Side-chain substitutions in a minibinder against a 3'-5' exonuclease

The target is a 3'-5' exonuclease from Bacteroidota, or possibly one domain of it. Its binding site combines an exposed β-strand edge, neighboring loops and one side of a helix.

Target sequence: MKTLTSEQQVLFDTETAGLAHGYYNVSDEFLRTQGFEMVRYHELANLRGDEAELEVYEDGKGLKIVKLCVTQVTASEGDLLHISCYFTPELLPLIEKEISKYTDQ

Starting binder, 92 residues: MTRREQAYADARNLFLLADNFVHQVKRELGIRAAIEVFIRIPDDLDAPFEVQLVDEQGRVASFFVPDAANPDEAELRREIRRALLELRRMAQ

In silico complex, binder last:
């Protein structure tokens, strides 16, 4: 797994301050329909390895969602993708409702 | 959009489905351990994508998804259930 530099760690800590972290993720469609727009984008990839990106979304009303997108590039076995989601804690009920839609299928 | 760019978009959507199903099936099975999801995008984009579930000890259970752009959700959920049960057996 990629290790962040000190500067990247400060940036990550700043953007995720006060946010909850679960293993819950939301789709791009959910972000759009709930009025979130990407307001900042940070590339965290270092010169030695894996790529990491912070996508910062805000609804303009004080709510925030941050996605940490990590891609481990391997020449012989393909790329490994993982996404972590951080969000304003007040969003938890809405995110849980969105996730439960997949069980009703 | 290039084939590679489309493959990354497909992987992001597949990740979401798999991650959500892991949460749901963990609740059904009473599994409390943290499980991380990874999507492998193969170098050969005609090959199937791989879903990997990894527990806190680094144990891996995985399976292939034939059509990442349009995954069979019922099959995906069954494979996730099987993979979670496999990880639980390894942990015992």
């Amino acid at each position: 797994m990629k290790t962040l530099t000190s500067e990247q760690q400060v940036l990550f800590d700043t953007e995720t301050a006060g946010l909850a972290h679960g293993y819950y993720n939301v789709s791009d469609e959910f972000l759009r329909t709930q009025g979130f727009e990407m307001v900042r984008y940070h590339e965290l990839a270092n010169l030695r390895g894996d790529e990491a990106e912070l996508e910062v979304y805000e609804d303009g009303k004080g709510l925030k969602i941050v996605k940490l997108c990590v891609t481990q590039v391997t020449a012989s076995e393909g790329d490994l993708l993982h996404i972590s989601c951080y969000f304003t804690p007040e969003l938890l009920p809405l995110i849980e409702k969105e996730i439960s839609k997949y069980t009703d299928q | 959009m290039t084939r590679r760019e489309q493959a990354y978009a497909d992987a992001r959507n597949l990740f979401l489905l798999a991650d959500n199903f892991v949460h749901q099936v963990k609740r059904e099975l009473g599994i409390r351990a943290a499980i991380e999801v990874f999507i492998r995008i193969p170098d050969d984009l005609d090959a199937p994508f791989e879903v990997q579930l990894v527990d806190e000890q680094g144990r891996v259970a995985s399976f292939f998804v034939p059509d990442a752009a349009n995954p069979d959700e019922a099959e995906l959920r069954r494979e996730i259930r099987r993979a979670l049960l496999e990880l639980r057996r390894m942990a015992q």

All structures and outcomes described here are computed predictions, untested by experiment.

The binder's first strand pairs with the target's edge strand, Asp79 to Ile83. Its first helix lies across that target strand and reaches the target's loop around Asn25 and helix around Ile99. Each variant is compared with the working design, the best sequence up to that point.

F15Y, in the first helix, is computed to be unfavorable. Binder Phe15 rests against target Leu81, His82 and Ile83. Tyrosine keeps this packing and adds hydrogen bonds to His82 and the Ile83 backbone, which may not repay the cost of fitting a longer side chain and burying its hydroxyl. Phenylalanine stays.

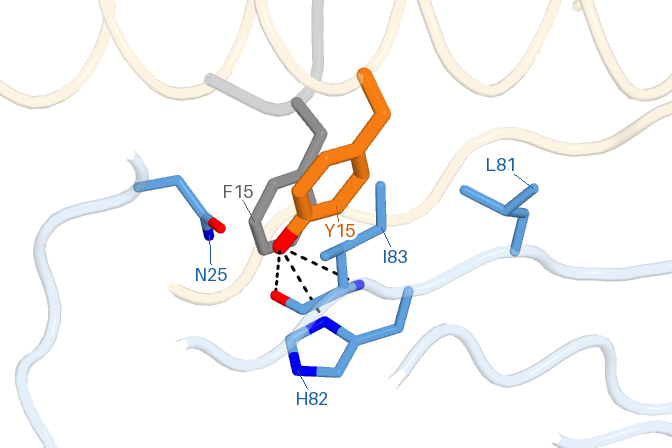
F15Y, with the old side chain in gray, the new one in orange, and target Asn25, Leu81, His82 and Ile83 in blue. Only one of the repeated predictions is pictured each time, with dashes for its possible hydrogen bonds; the text follows the consensus of the predictions, so the two can differ.

With I39F, in the first strand, predicted binding is far weaker, and isoleucine is retained. Both residues form a backbone hydrogen bond with target Leu81, so the contacts do not explain the loss. The rigid ring may be too large for this position.

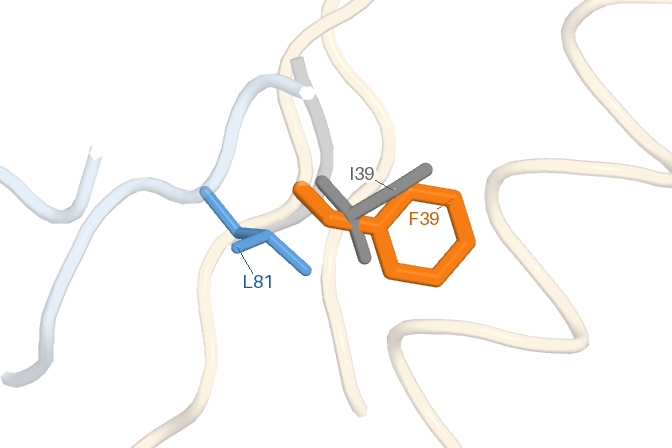
I39F beside target Leu81.

I35L, in a binder loop, leaves predicted binding about the same. Neither isomer makes lasting contact with the target. Like every neutral substitution here, it is not carried forward.

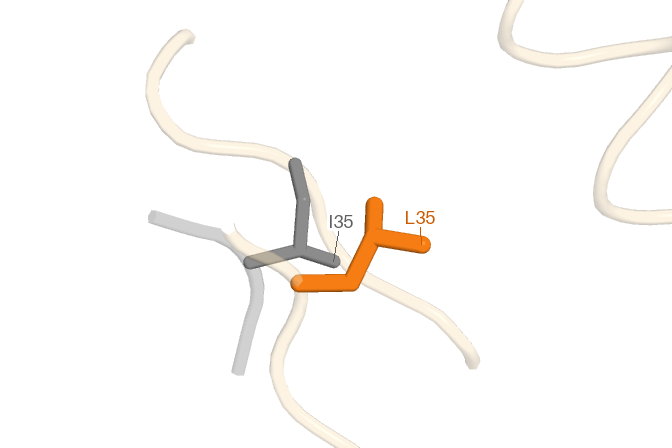
I35L, with no target residue near enough to be drawn.

E73D, in the second helix, is computed to be neutral. The side chain shortens but keeps its charge, and neither form engages the target steadily.

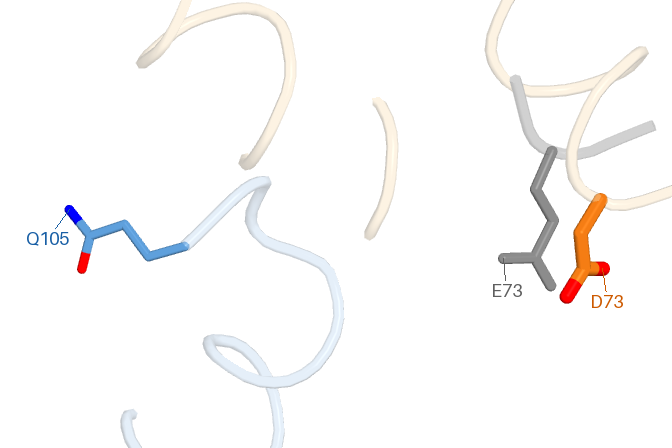
E73D with target Gln105.

The loop substitution D43Q makes little difference to the prediction. Binder Asp43 only grazes the target loop from Thr74 to Gly78, and glutamine brushes part of the same stretch, so the negative charge seems dispensable.

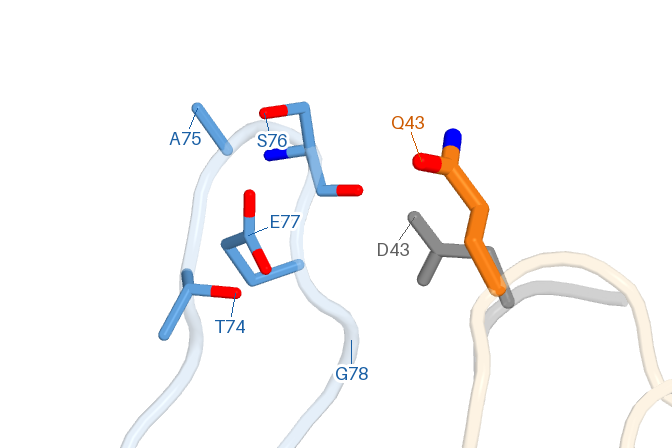
D43Q beside target residues Thr74 to Gly78.

Predicted binding is essentially unchanged by I39V. Valine preserves the backbone bond to target Leu81, while binder Leu16 gains contact with target Ile83 and binder Gln24 loses contact with target Thr103. Tolerance of valine but not phenylalanine suggests that the position suits a compact, β-branched residue, a type common in strands.

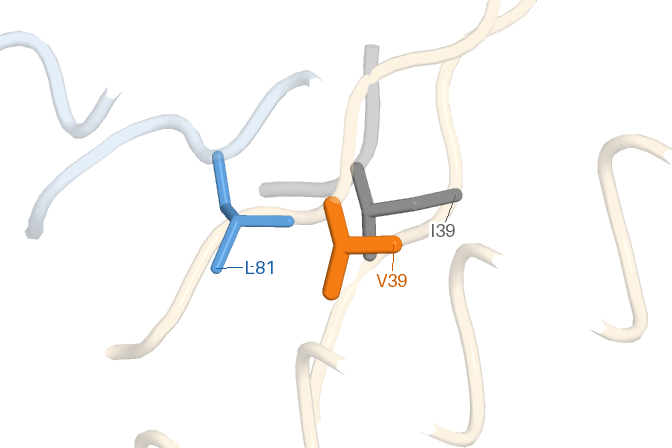
I39V beside target Leu81.

F15H is computed to be favorable and enters the working design. Histidine keeps the packing against target Leu81, His82 and Ile83, adds a hydrogen bond to the Ile83 backbone, and both touches and hydrogen-bonds to target Asn25. Binder Asp19 shifts its own bond from the side chain of Asn25 to its backbone. Meanwhile, binder Arg12 loses a salt bridge to target Asp28, and binder Gln24 its packing against target Thr103.

Tyrosine also bonds to the target's Ile83 backbone yet fares worse, so that bond alone is an unlikely explanation. More plausibly, the smaller polar ring fits between the target's strand and loop and links the two.

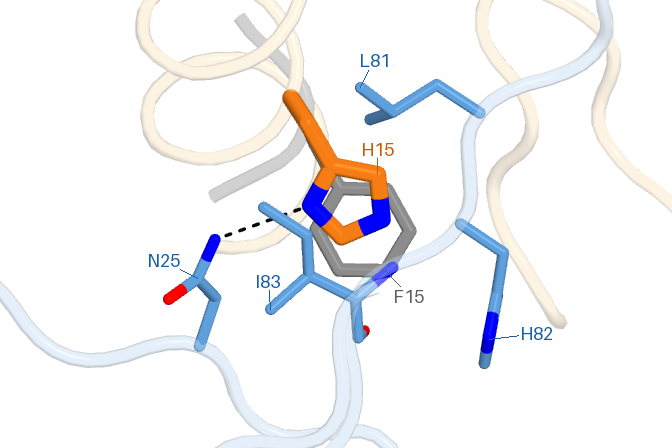
F15H among target Asn25, Leu81, His82 and Ile83.

D19Y, a helical turn farther along, has no appreciable effect on predicted binding. Binder Asp19 lies against target Tyr24 and Asn25 and bonds to the latter's backbone, whereas tyrosine lies against target Tyr23 and Tyr24. Among other shifts, binder His23 loses its bond to the target's Tyr23 backbone, and binder Arg4 its salt bridge to target Asp79. New aromatic packing may roughly offset the lost polar contacts.

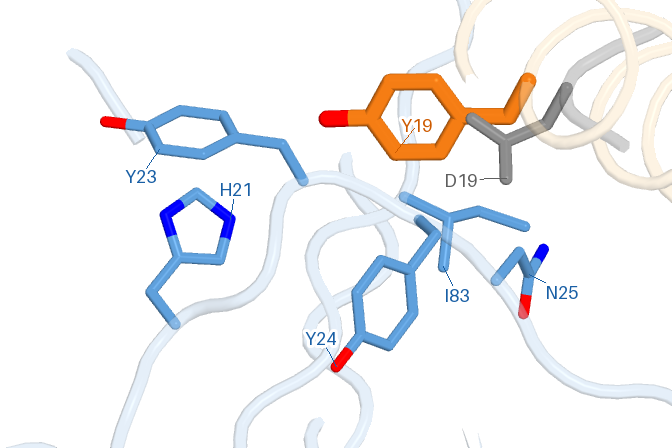
D19Y with target His21, Tyr23, Tyr24, Asn25 and Ile83.

For D43T, the computed outcome is neutral. Where aspartate only skims the target loop, threonine hydrogen-bonds to the backbone of target Gly78. Such a bond may gain little if it simply replaces one to water.

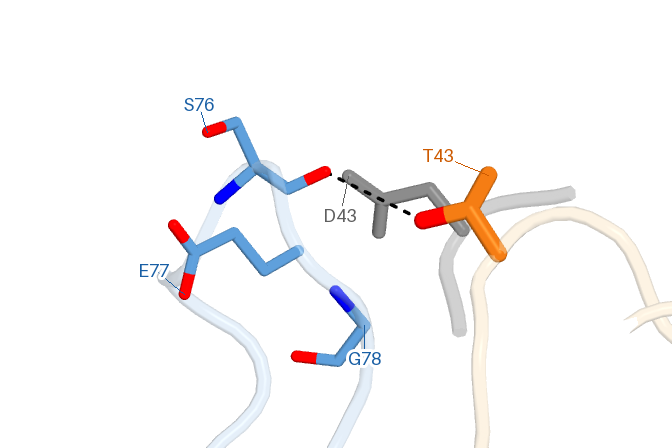
D43T beside target Ser76, Glu77 and Gly78.

R27T, in the first helix, leaves predicted binding level with the working design. Binder Arg27 reaches target Ser100, while the shorter threonine finds no steady partner. Binder Asn20 gains contacts with target Asn25 and Ile99, and binder Tyr8 loses contact with target Thr71, changes that may balance out.

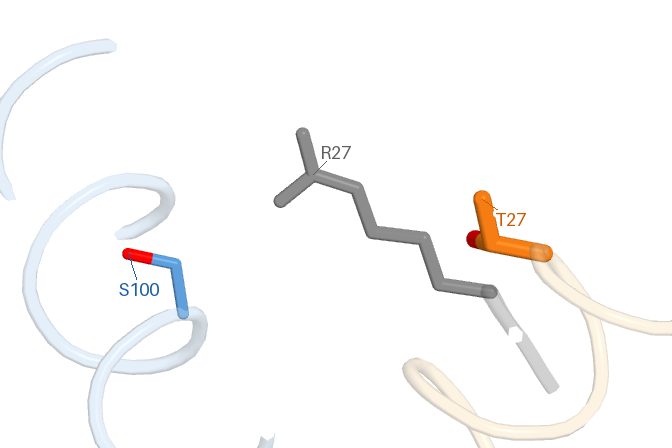
R27T with target Ser100.

I41L, in the first strand, is computed to be neither favorable nor unfavorable. The backbone pairing with target Asp79 survives, and binder Tyr8 trades packing against target Leu81 for a hydrogen bond to Asp79. Either aliphatic side chain appears to serve.

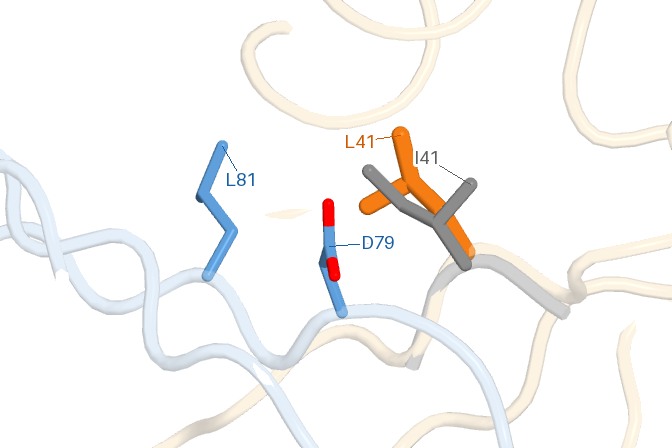
I41L beside target Asp79 and Leu81.

Predicted binding holds steady with E36Y, in the same strand. Binder Glu36 touches target Tyr23 and His82 and hydrogen-bonds to the histidine. Tyrosine retains only the Tyr23 contact, which suggests that the bond to His82 is not essential.

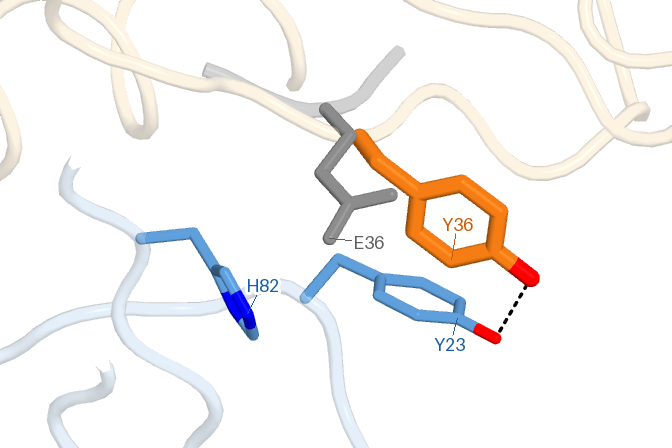
E36Y with target Tyr23 and His82.

With F38G, also in the first strand, predicted binding is stronger, and Gly38 joins His15 in the working design. Binder Phe38 covers target Leu80 and His82, which glycine scarcely reaches. Binder His15 also loses its packing against target Leu81 and His82, and binder Arg40 its bond to the backbone of target Glu77.

These losses do not explain the gain, and glycine is usually a poor strand former. One possibility is that the phenyl ring crowds the target's strand, so that removing it lets the backbones pair with less strain.

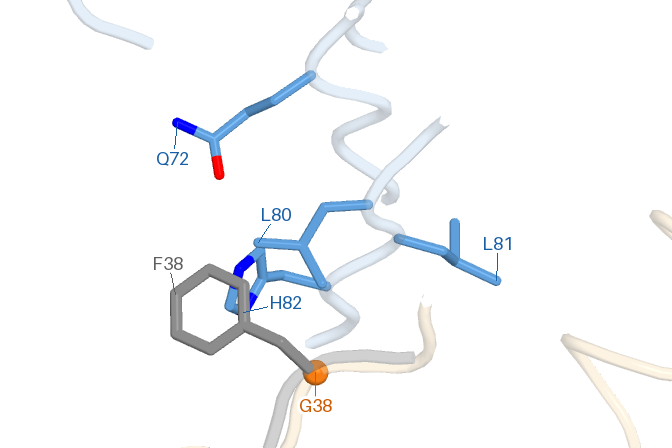
F38G with target Gln72, Leu80, Leu81 and His82.

R40V is computed to be neutral. The salt bridge from binder Arg40 to target Glu77 gives way to valine packing against target Gly78. Binder Asp43 gains packing and a backbone bond with Glu77, and binder Asn20 meets target Ile99, perhaps compensating for the lost ion pair.

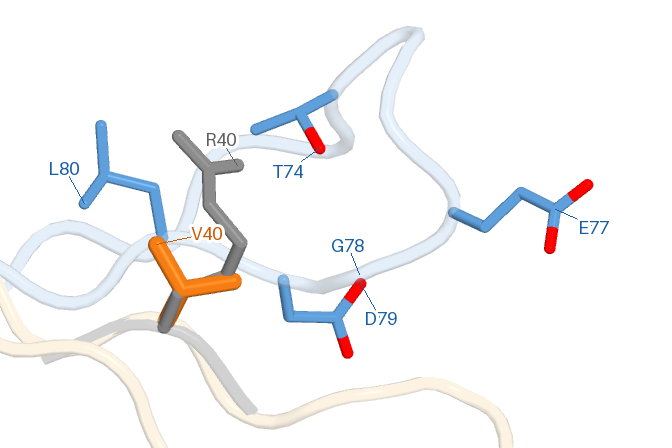
R40V with target Thr74, Glu77, Gly78, Asp79 and Leu80.

I39F, now made alongside His15 and Gly38, is computed to be strongly unfavorable and is set aside. The backbone bond to target Leu81 persists, and binder Gln24 gains a bond to target Thr103, but binder His15 and Asp19 both lose their hydrogen bonds to target Asn25. The ring may displace the binder's helix. A large penalty in both backgrounds points to limited room at position 39.

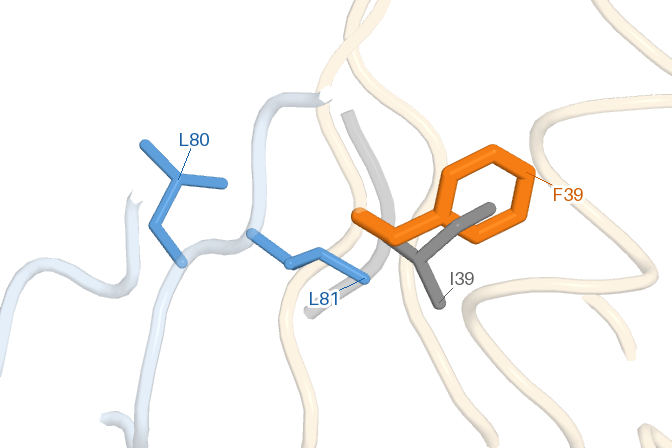
I39F beside target Leu80 and Leu81.

D19T gives stronger predicted binding and is added to the working design. Threonine keeps the packing against target Tyr24 and Asn25 but gives up the bond to the Asn25 backbone. Binder Arg12 and His15 also lose packing against target Ile83 and Asn25, respectively.

No new contact accounts for the gain, but an uncharged side chain may be cheaper to withdraw from water than a carboxylate. Tyrosine also removes the charge, without benefit in an earlier background, so small size probably matters too.

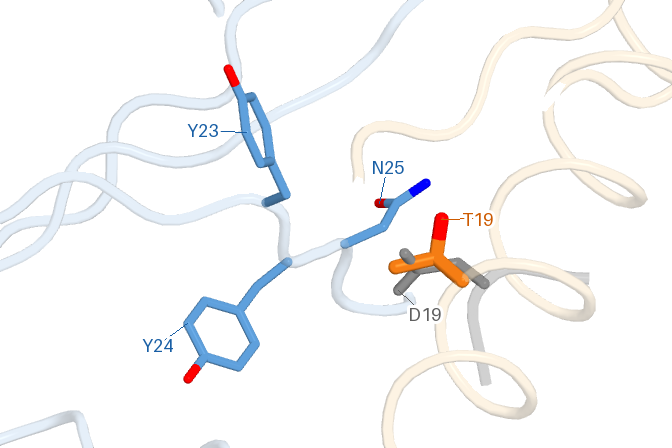
D19T beside target Tyr23, Tyr24 and Asn25.

E36D produces no clear change in predicted binding. Aspartate keeps the contacts with target Tyr23 and His82 and forms a hydrogen bond to His82 that glutamate lacks in this background. Binder Arg4 gains a salt bridge to target Asp79, and binder Arg27 reaches target Glu96 and Ile99, with no evident net benefit.

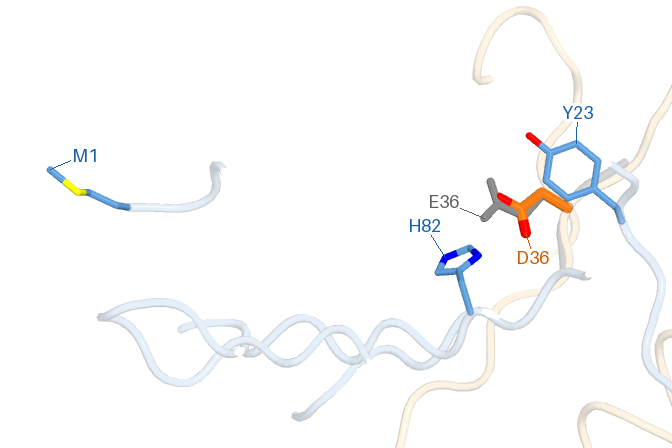
E36D with target Met1, Tyr23 and His82.

Y8Q, in the first helix, is computed to be about neutral. Binder Tyr8 rests on target Thr71 and Asp79 and hydrogen-bonds to the aspartate, whereas glutamine has no persistent partner. The tyrosine's contacts apparently contribute little overall.

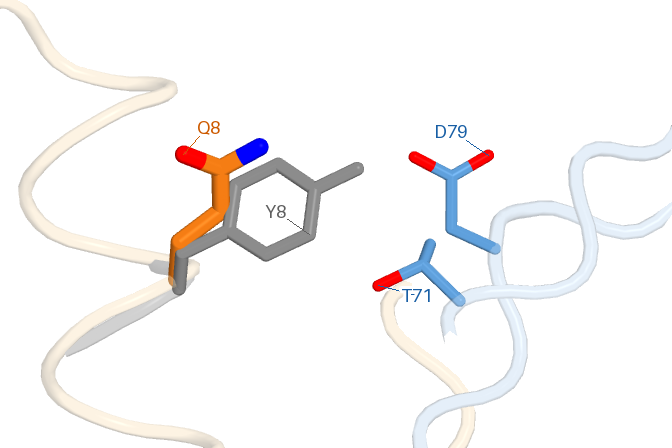
Y8Q with target Thr71 and Asp79.

The best design overall combines F15H, F38G and D19T. Its predicted binding is far stronger than that of the starting binder, and its interface is modelled with confidence.

Final sequence: MTRREQAYADARNLHLLATNFVHQVKRELGIRAAIEVGIRIPDDLDAPFEVQLVDEQGRVASFFVPDAANPDEAELRREIRRALLELRRMAQ

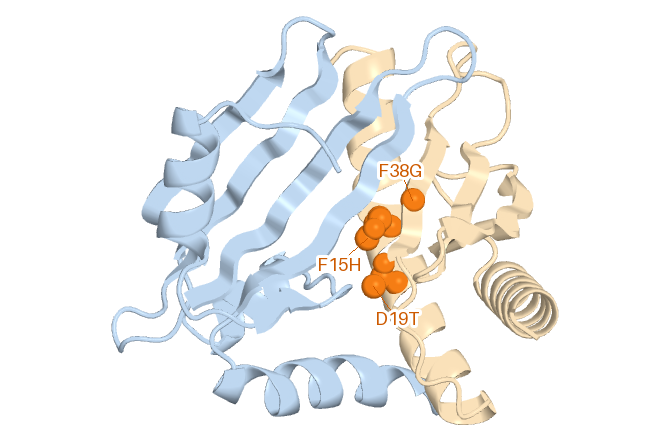
The final complex, with the target in pale blue, the binder in pale orange, and the side chains that differ from the start as orange spheres.

Against this target, the predictions favor a binder strand that pairs through the backbone of positions 39 and 41 with target Leu81 and Asp79. Position 39 suits isoleucine or valine, and position 41 isoleucine or leucine. Glycine is preferred to phenylalanine at 38, although other small residues are untested. On the binder's helix, the predictions favor histidine at 15, linking target Asn25 to the Ile83 backbone, and a small, uncharged threonine at 19, against target Tyr24 and Asn25.

Binder positions 8, 27, 35, 36, 40, 43 and 73 tolerate the substitutions tried, and an extra hydrogen bond is by itself a poor guide to predicted affinity. The modelled results argue most strongly against phenylalanine at 39, and also against tyrosine at 15 and a phenyl ring at 38, all places where bulk may crowd the fit along the target's edge strand.